Side-chain swaps in a minibinder against a GAF domain-containing protein

The target is a GAF domain-containing protein from Actinomycetota.

Target sequence: MRGLQDPTERRHVVDMEVSVDNHPRILTEIDAILEGLLRETGASRVTLRQDVPGDYAFPVSHEALAPGVGSLREERTVDLRKQPVVRELQQGRQVIQPDTRAAFDDPAFQAMLATYGGLAAQIVTPVFSGERLAAIVSLHQLGEPREWTEDEVAACTAAASHVAAQL

Starting binder sequence: MSEEEKLRRALIMAVVNQRFIKAGGKPSKKLIEKFKELVKKMKAKGSLMQEAYNDEKAMKKGEELVEEDPDAKEFLKELEKLS

Computed backbone of the complex, before any changes:
């Protein structure tokens, strides 16, 4: 019964409520992809940013967080269009940074690291629609630098491909 | 594995990874699993792949090497069907 996957009539996640303070959220396929990537890598945060024409560039639309990690959904001060990372992504280059503090000598990038809660290592993967950079999948490690394995790099690429299929 | 083979694998996988990213489209789950199998087989080091991305001559060499590696070539043929 594979053909039923989409119909969905709406993807539907059934959750049990544990307390009155917890309201189950409706999980999307994108949420599942990001949660899977977070779990597979043991990283601090995974974000999906999508290009919204005529808006502040690349707002966070989806996010998976390890316990205690701050959300970037409400962050509005970093202009992604000026970041050296985005220039690399537009060339189709995945950005792999085991130590973000040493990655770019660029003041806007250095200020962004502080805003992102001590971002110390990252893998950033572009999602294209034709020639357009349509979305950005970011894997964040906070606190300490981190050497990325080939499996972790590929996991980010695969997650970005799964995301592309849902956009 | 020799240093030459480590570099060869990193160049191949830098090209494969970049083409997979740039293809866009909506890859099937089977294609993504084939990609993961190729990654595990090649065992390319991420640091060497990053160096390749930043070196035009390295990427050009990688383009030649993917045509000589049967596993990478087969994956890229499947990927091309997306576009």
């Amino acid at each position: 019964m594979r053909g039923l996957q989409d119909p969905t009539e709406r993807r539907h996640v059934v959750d049990m409520e544990v307390s009155v303070d917890n309201h189950p959220r409706i999980l999307t396929e994108i949420d599942a992809i990001l949660e899977g990537l977070l779990r597979e890598t043991g990283a601090s945060r995974v974000t999906l940013r999508q290009d919204v024409p005529g808006d502040y560039a690349f707002p966070v639309s989806h996010e998976a967080l390890a316990p205690g990690v701050g959300s970037l959904r409400e962050e509005r001060t970093v202009d992604l269009r000026k970041q050296p990372v985005v220039r690399e992504l537009q060339q189709g280059r995945q950005v792999i940074q085991p130590d973000t503090r040493a990655a770019f000598d660029d003041p806007a990038f250095q200020a962004m690291l502080a805003t992102y809660g001590g971002l110390a290592a990252q893998i950033v993967t572009p999602v294209f629609s034709g020639e357009r950079l349509a979305a950005i999948v970011s894997l964040h490690q906070l606190g300490e630098p981190r050497e990325w394995t080939e499996d972790e790099v590929a996991a980010c690429t695969a997650a970005a491909s799964h995301v592309a299929a849902q956009l | 594995m020799s240093e030459e083979e480590k570099l060869r694998r990193a160049l191949i996988m830098a090209v494969v990874n970049q083409r997979f990213i740039k293809a866009g489209g909506k890859p099937s789950k089977k294609l993504i699993e084939k990609f993961k199998e190729l990654v595990k087989k090649m065992k390319a080091k991420g640091s060497l792949m990053q160096e390749a991305y930043n070196d035009e001559k390295a990427m050009k060499k990688g383009e030649e090497l993917v045509e000589e590696d049967p596993d990478a070539k087969e994956f890229l043929k499947e990927l091309e069907k997306l576009s």

All structures and binding outcomes described here were predicted computationally, not measured.

The first variant, A44V/Y53L, left predicted binding essentially unchanged. In a binder loop, Val44 gained a backbone hydrogen bond to the target's Glu150, which alanine had only grazed. In the third helix, Tyr53 had rested against the target's Ile96, whereas the smaller leucine made only faint contact there. A gain and a loss may have cancelled, and the starting design was kept.

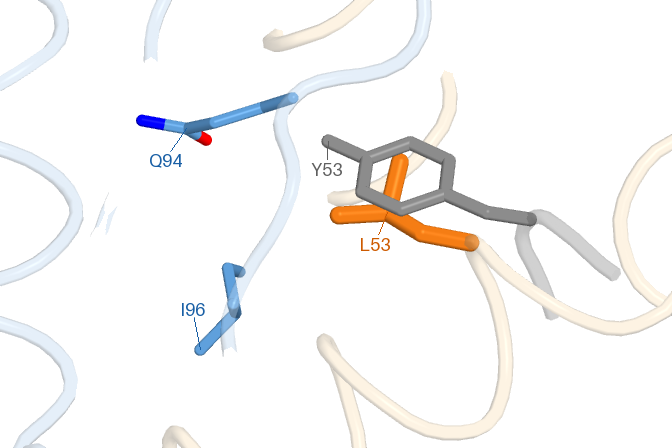
Y53L near the target's Gln94 and Ile96, with the old side chain in gray, the new one in orange and target residues in blue. In every panel, a dashed line is a polar contact in that particular model; the discussion ignores those that don't recur across predictions.

I21G/V39S was predicted to weaken binding severely, and the binder could no longer be placed reliably on the target. Ile21, in the first helix, had nestled against the target's Gln94, Thr125, Pro126 and Phe128, while Val39, in the second, had lain against Glu150 and Ala154. Both swaps removed nonpolar surface, and glycine also tends to destabilize helices, but this variant alone could not apportion the damage.

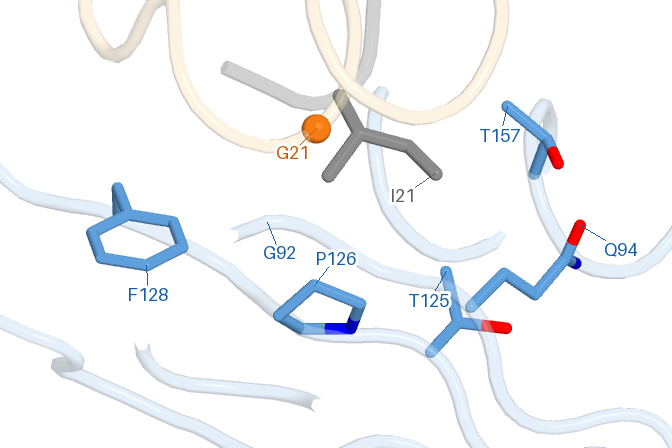
I21G beside the target's Gln94, Thr125, Pro126 and Phe128.

With K29P/Y53Q, predicted binding improved. Lys29, in the second helix, had only brushed the target's His162, and proline made no lasting contact. Gln53 traded the tyrosine's packing on Ile96 for a hydrogen bond to the backbone of the target's Gln94. An amide suits a strand with free backbone groups, so this bond is a plausible contributor, although neither swap was tried alone. The variant became the best design so far.

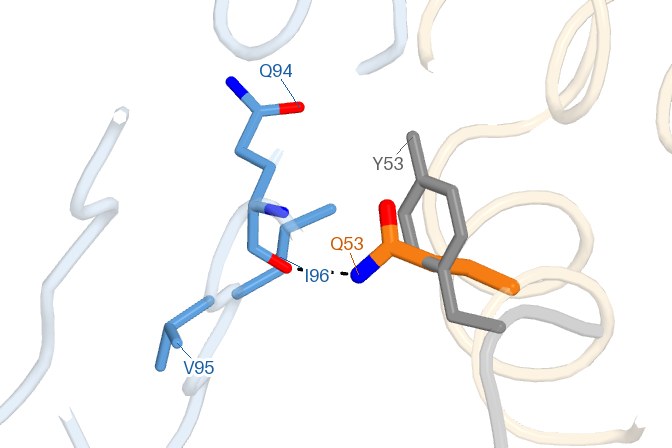
Y53Q beside the target's Gln94, Val95 and Ile96.

The predicted effect of F35T/Q50I was strongly negative, leaving no dependable binding arrangement. The binder's Phe35, in the second helix, had covered the target's Ala154 and Thr157. Gln50, in the third, had both leaned on Ile96 and hydrogen-bonded to its backbone. Threonine has far less reach than phenylalanine, and an isoleucine side chain cannot hydrogen-bond, so either swap could have contributed.

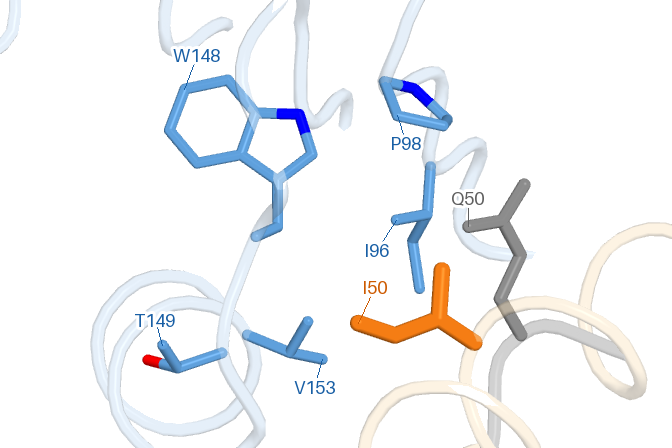
Q50I near the target's Ile96, Trp148 and Val153.

V39S on its own was predicted to be tolerated, with no gain. Serine kept only a light touch on the target's Glu150 and Ala154, where valine had packed, and a backbone hydrogen bond from the binder's Ala44 to Glu150 disappeared. These contacts seemed dispensable, which points to I21G as the likelier cause of the earlier collapse.

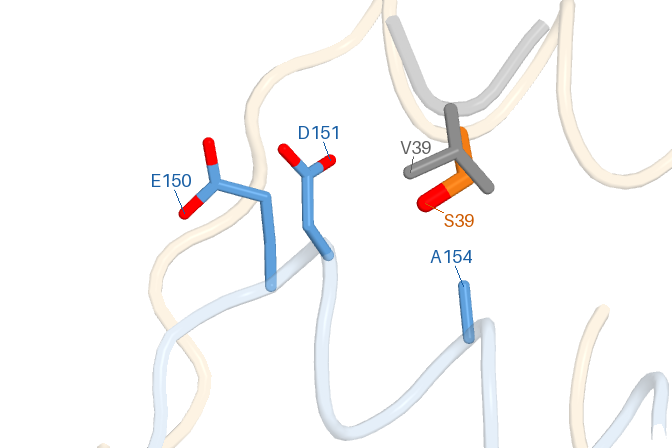
V39S facing the target's Glu150, Asp151 and Ala154.

I21M/I32L was expected to be a much weaker binder. Met21 still reached the target's Gln94, Thr125 and Pro126 but lost Thr157, which Ile21 touched in the best design so far. In the second helix, Leu32 retained isoleucine's contacts with Ala158 and His162 but lost Ser161. New contacts from the binder's Gln53 and Asn54 to the target's Arg93 did not compensate. Both replacements were hydrophobic, suggesting that shape mattered at one or both sites.

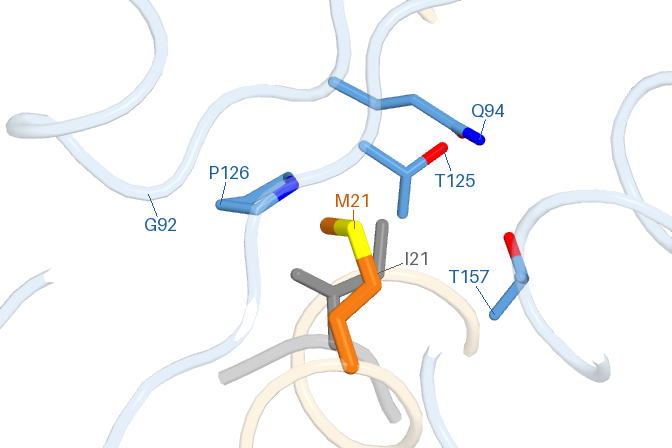
I21M among the target's Gln94, Thr125, Pro126 and Thr157.

Q50W reduced predicted binding. Tryptophan lay against the target's Val95 and Ile96 but lacked glutamine's hydrogen bond to the Ile96 backbone. The bulky ring may have fitted poorly along this strand, despite offering more nonpolar surface.

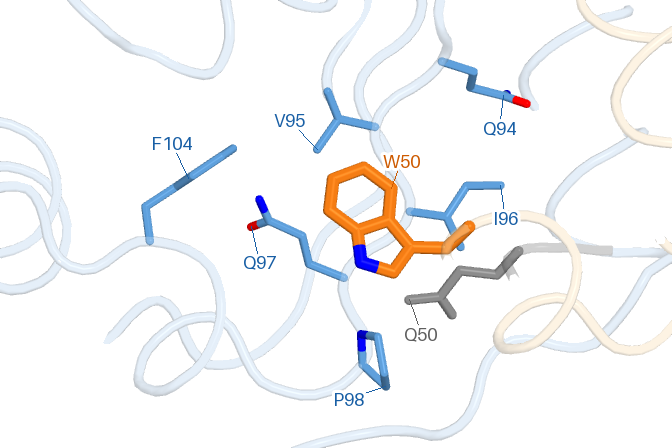
Q50W alongside the target's Val95, Ile96 and Pro98.

I21K was predicted to be highly damaging, and no convincing complex formed. Lysine put a charge where isoleucine had fitted against the target's Gln94, Thr125, Pro126 and Thr157, a patch with no acidic side chain to balance it. Taken with the glycine and methionine variants, this suggested a need for a compact, branched hydrophobic residue.

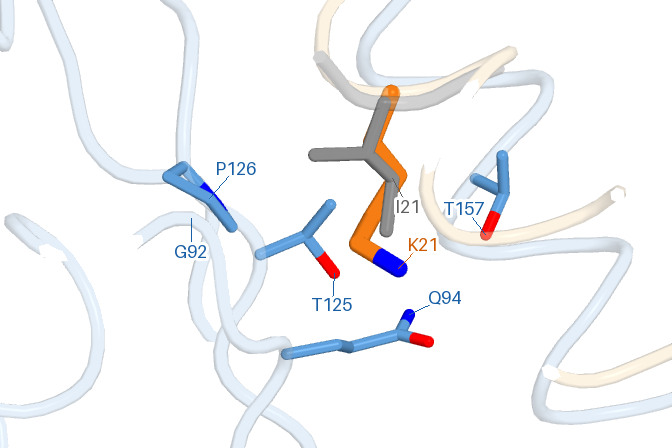
I21K near the target's Gln94, Thr125, Pro126 and Thr157.

A44N made no appreciable difference to predicted binding. Asparagine rested on the target's Glu150 in place of alanine's backbone hydrogen bond to it. As with valine earlier, this loop position appeared permissive, and alanine stayed.

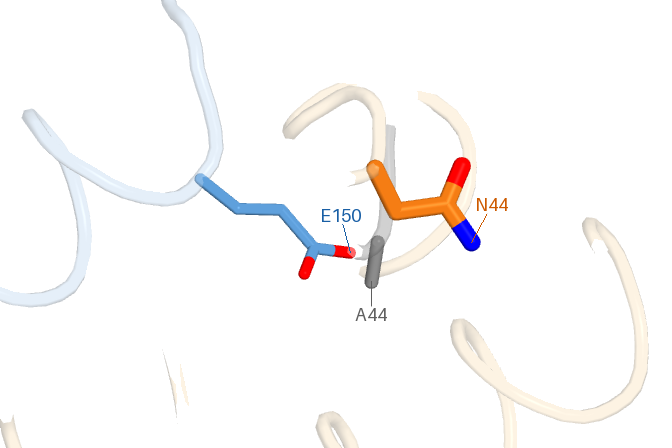
A44N next to the target's Glu150.

Predicted binding fell sharply with F35M. Phenylalanine had packed against the target's Ala154 and Thr157, but methionine held no consistent contact. A broad, rigid ring probably covers these small helical side chains better than a flexible chain does. The loss of that ring could also account for the F35T/Q50I result.

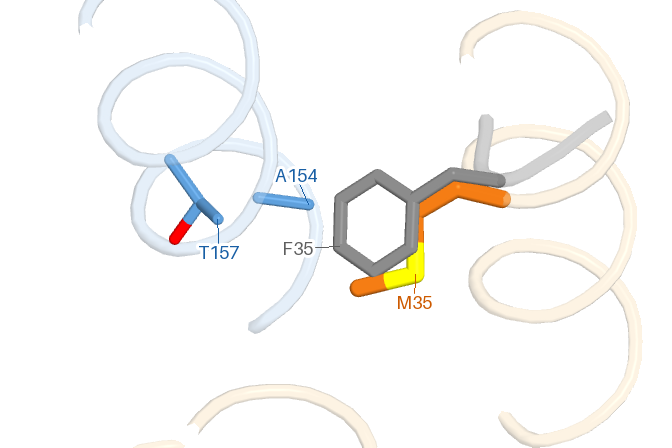
F35M opposite the target's Ala154 and Thr157.

For M49F, the predicted effect was neutral. Methionine, in the binder's third helix, had touched the target's Glu150, and phenylalanine extended the contact to Val153. The extra packing brought no evident benefit, so the swap was not kept.

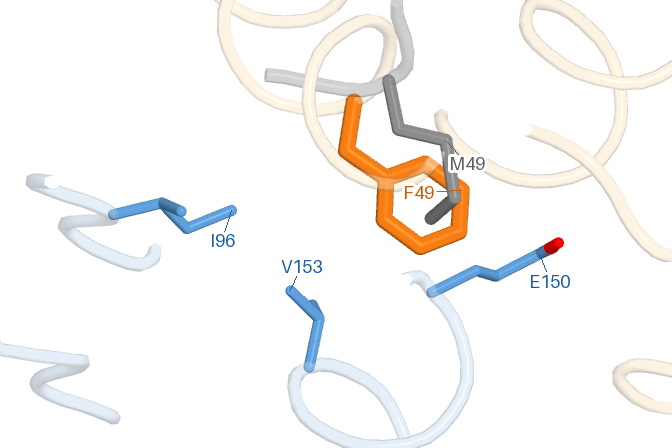
M49F near the target's Ile96, Glu150 and Val153.

F20L was predicted to strengthen binding greatly. In the first helix, phenylalanine had contacted the target's Thr157 and Ser161, whereas leucine touched only Thr157. Elsewhere, the binder's Lys36 formed a salt bridge with the target's Glu40, and Gln53 and Asn54 engaged Arg93, while the binder's Lys22, Lys26 and Ala44 lost contacts. The smaller side chain may have let the binder settle differently, although the contacts alone do not explain so large a gain. F20L was carried forward.

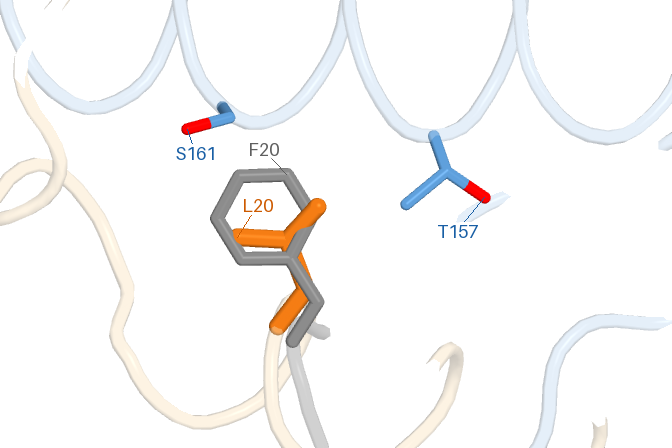
F20L beside the target's Thr157 and Ser161.

G46P was predicted to be advantageous. Near the start of the third helix, glycine had barely reached the target's Ile96 and Val153, while proline sat against Thr149, Glu150 and Val153. Proline is often comfortable in a helix's first turn, and it probably both filled space and stiffened the backbone. The binder's Gly24 gained a backbone hydrogen bond to the target's Ser161, though the Lys36 salt bridge and the Asn54 hydrogen bond were lost. Pro46 joined the best design so far.

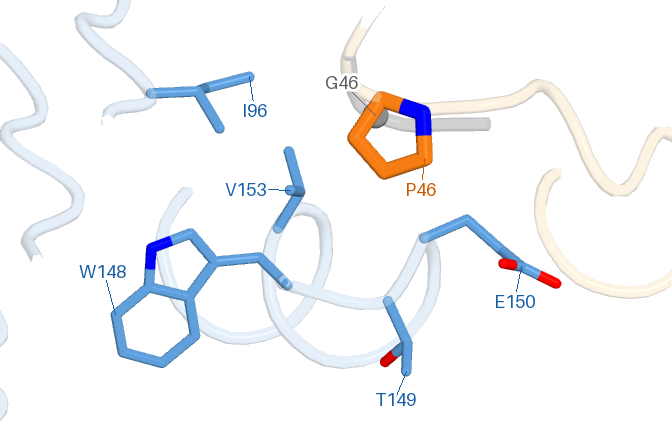
G46P near the target's Thr149, Glu150 and Val153.

L20I/Q50E left predicted binding about where it was, and was not adopted. Like leucine, Ile20 packed against the target's Thr157. Glu50 stayed against the target's Ile96 but lost the hydrogen bond to its backbone. That bond therefore seemed less than essential, making bulk the more likely problem with tryptophan, since glutamate preserves glutamine's shape.

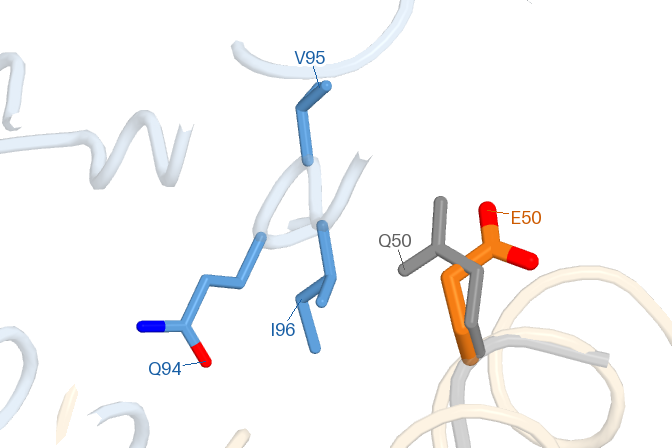
Q50E alongside the target's Gln94, Val95 and Ile96.

N17Y/K40Q was expected to be neither a stronger nor a weaker binder. In the first helix, Asn17 had hydrogen-bonded to the target's Gln94 and Thr157. Tyrosine instead spread over Val153, Ala154 and Thr157 and bonded to the Ala154 backbone. In the second helix, Gln40 replaced lysine's salt bridge to the target's Asp151 with a hydrogen bond. The binder's Asn54 regained its bond to Arg93, while Ile21 and Ile32 lost some packing. These exchanges may have balanced out, and neither swap was kept.

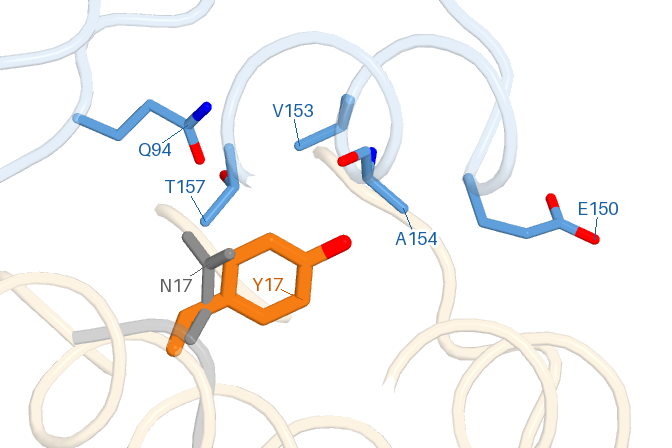
N17Y near the target's Gln94, Val153, Ala154 and Thr157.

P27G/P46D greatly reduced predicted binding. Pro27, in a binder loop, had only skimmed the target's Ser161; glycine did not stay in contact, and the nearby Gly24 lost its hydrogen bond. Asp46 made only glancing contacts where proline had packed, and brought a negative charge near the target's Glu150. Charge repulsion and the added flexibility from losing both prolines are possible causes that this variant could not separate.

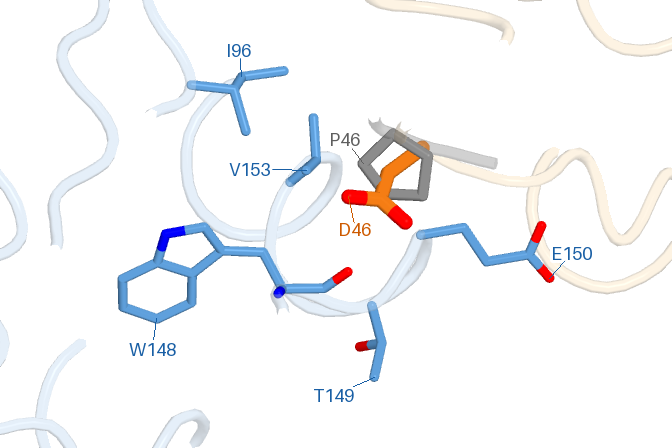
P46D near the target's Trp148, Thr149, Glu150 and Val153.

P46F was predicted to weaken binding. Phenylalanine kept contact with the target's Val153 but lay against Ile96 and Trp148 instead of Thr149 and Glu150. The binder also lost the Gly24 hydrogen bond, the Lys40 salt bridge and the packing of Gln53 on Arg93. The larger ring may have nudged the binder out of position, consistent with a site that prefers proline's compact shape.

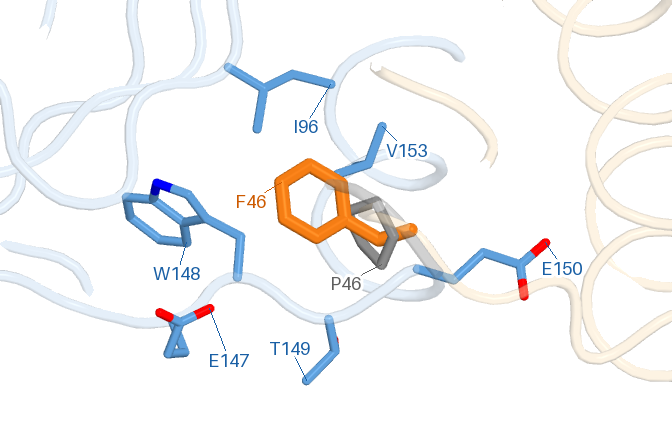
P46F among the target's Ile96, Trp148 and Val153.

The best design overall carried F20L/K29P/G46P/Y53Q and was expected to be a much stronger binder than the starting design, with a confidently modelled interface.

Final binder sequence: MSEEEKLRRALIMAVVNQRLIKAGGKPSPKLIEKFKELVKKMKAKPSLMQEAQNDEKAMKKGEELVEEDPDAKEFLKELEKLS

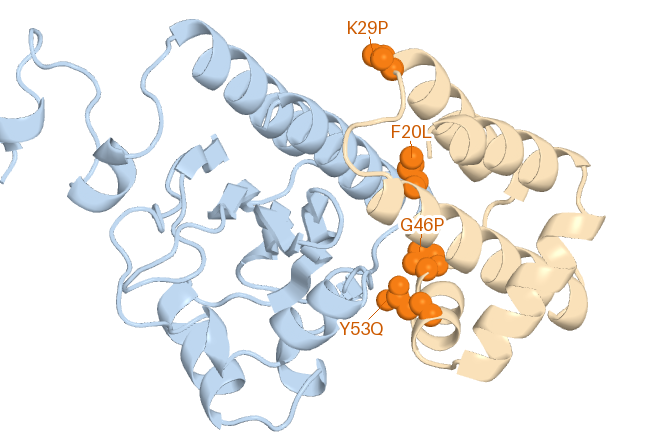
The final complex, with the target in pale blue, the binder in pale orange and the side chains that differ from the start as orange spheres.

On this target, the predictions favor closely fitted nonpolar side chains. The clearest anchors were the binder's Ile21, against the target's Thr125, Pro126 and Phe128, and the aromatic Phe35, over Ala154 and Thr157. Binder position 20 favored a medium aliphatic residue over phenylalanine, and position 46 favored proline against the target's Thr149, Glu150 and Val153. Ile32 is prudent to keep, though it was never changed alone.

Along the target's strand from Gln94 to Ile96, the predictions favor slender polar side chains, such as the binder's Gln50 and Gln53, although the benefit of Gln53 was not separated from that of Pro29. Binder positions 39, 44 and 49 accepted the alternatives tried, as did 17 and 40 when changed together. The swaps to avoid are those that put a charge at position 21, remove the ring at 35 or add a bulky aromatic at 46 or 50, and probably also those that shrink 21 or place an acid at 46.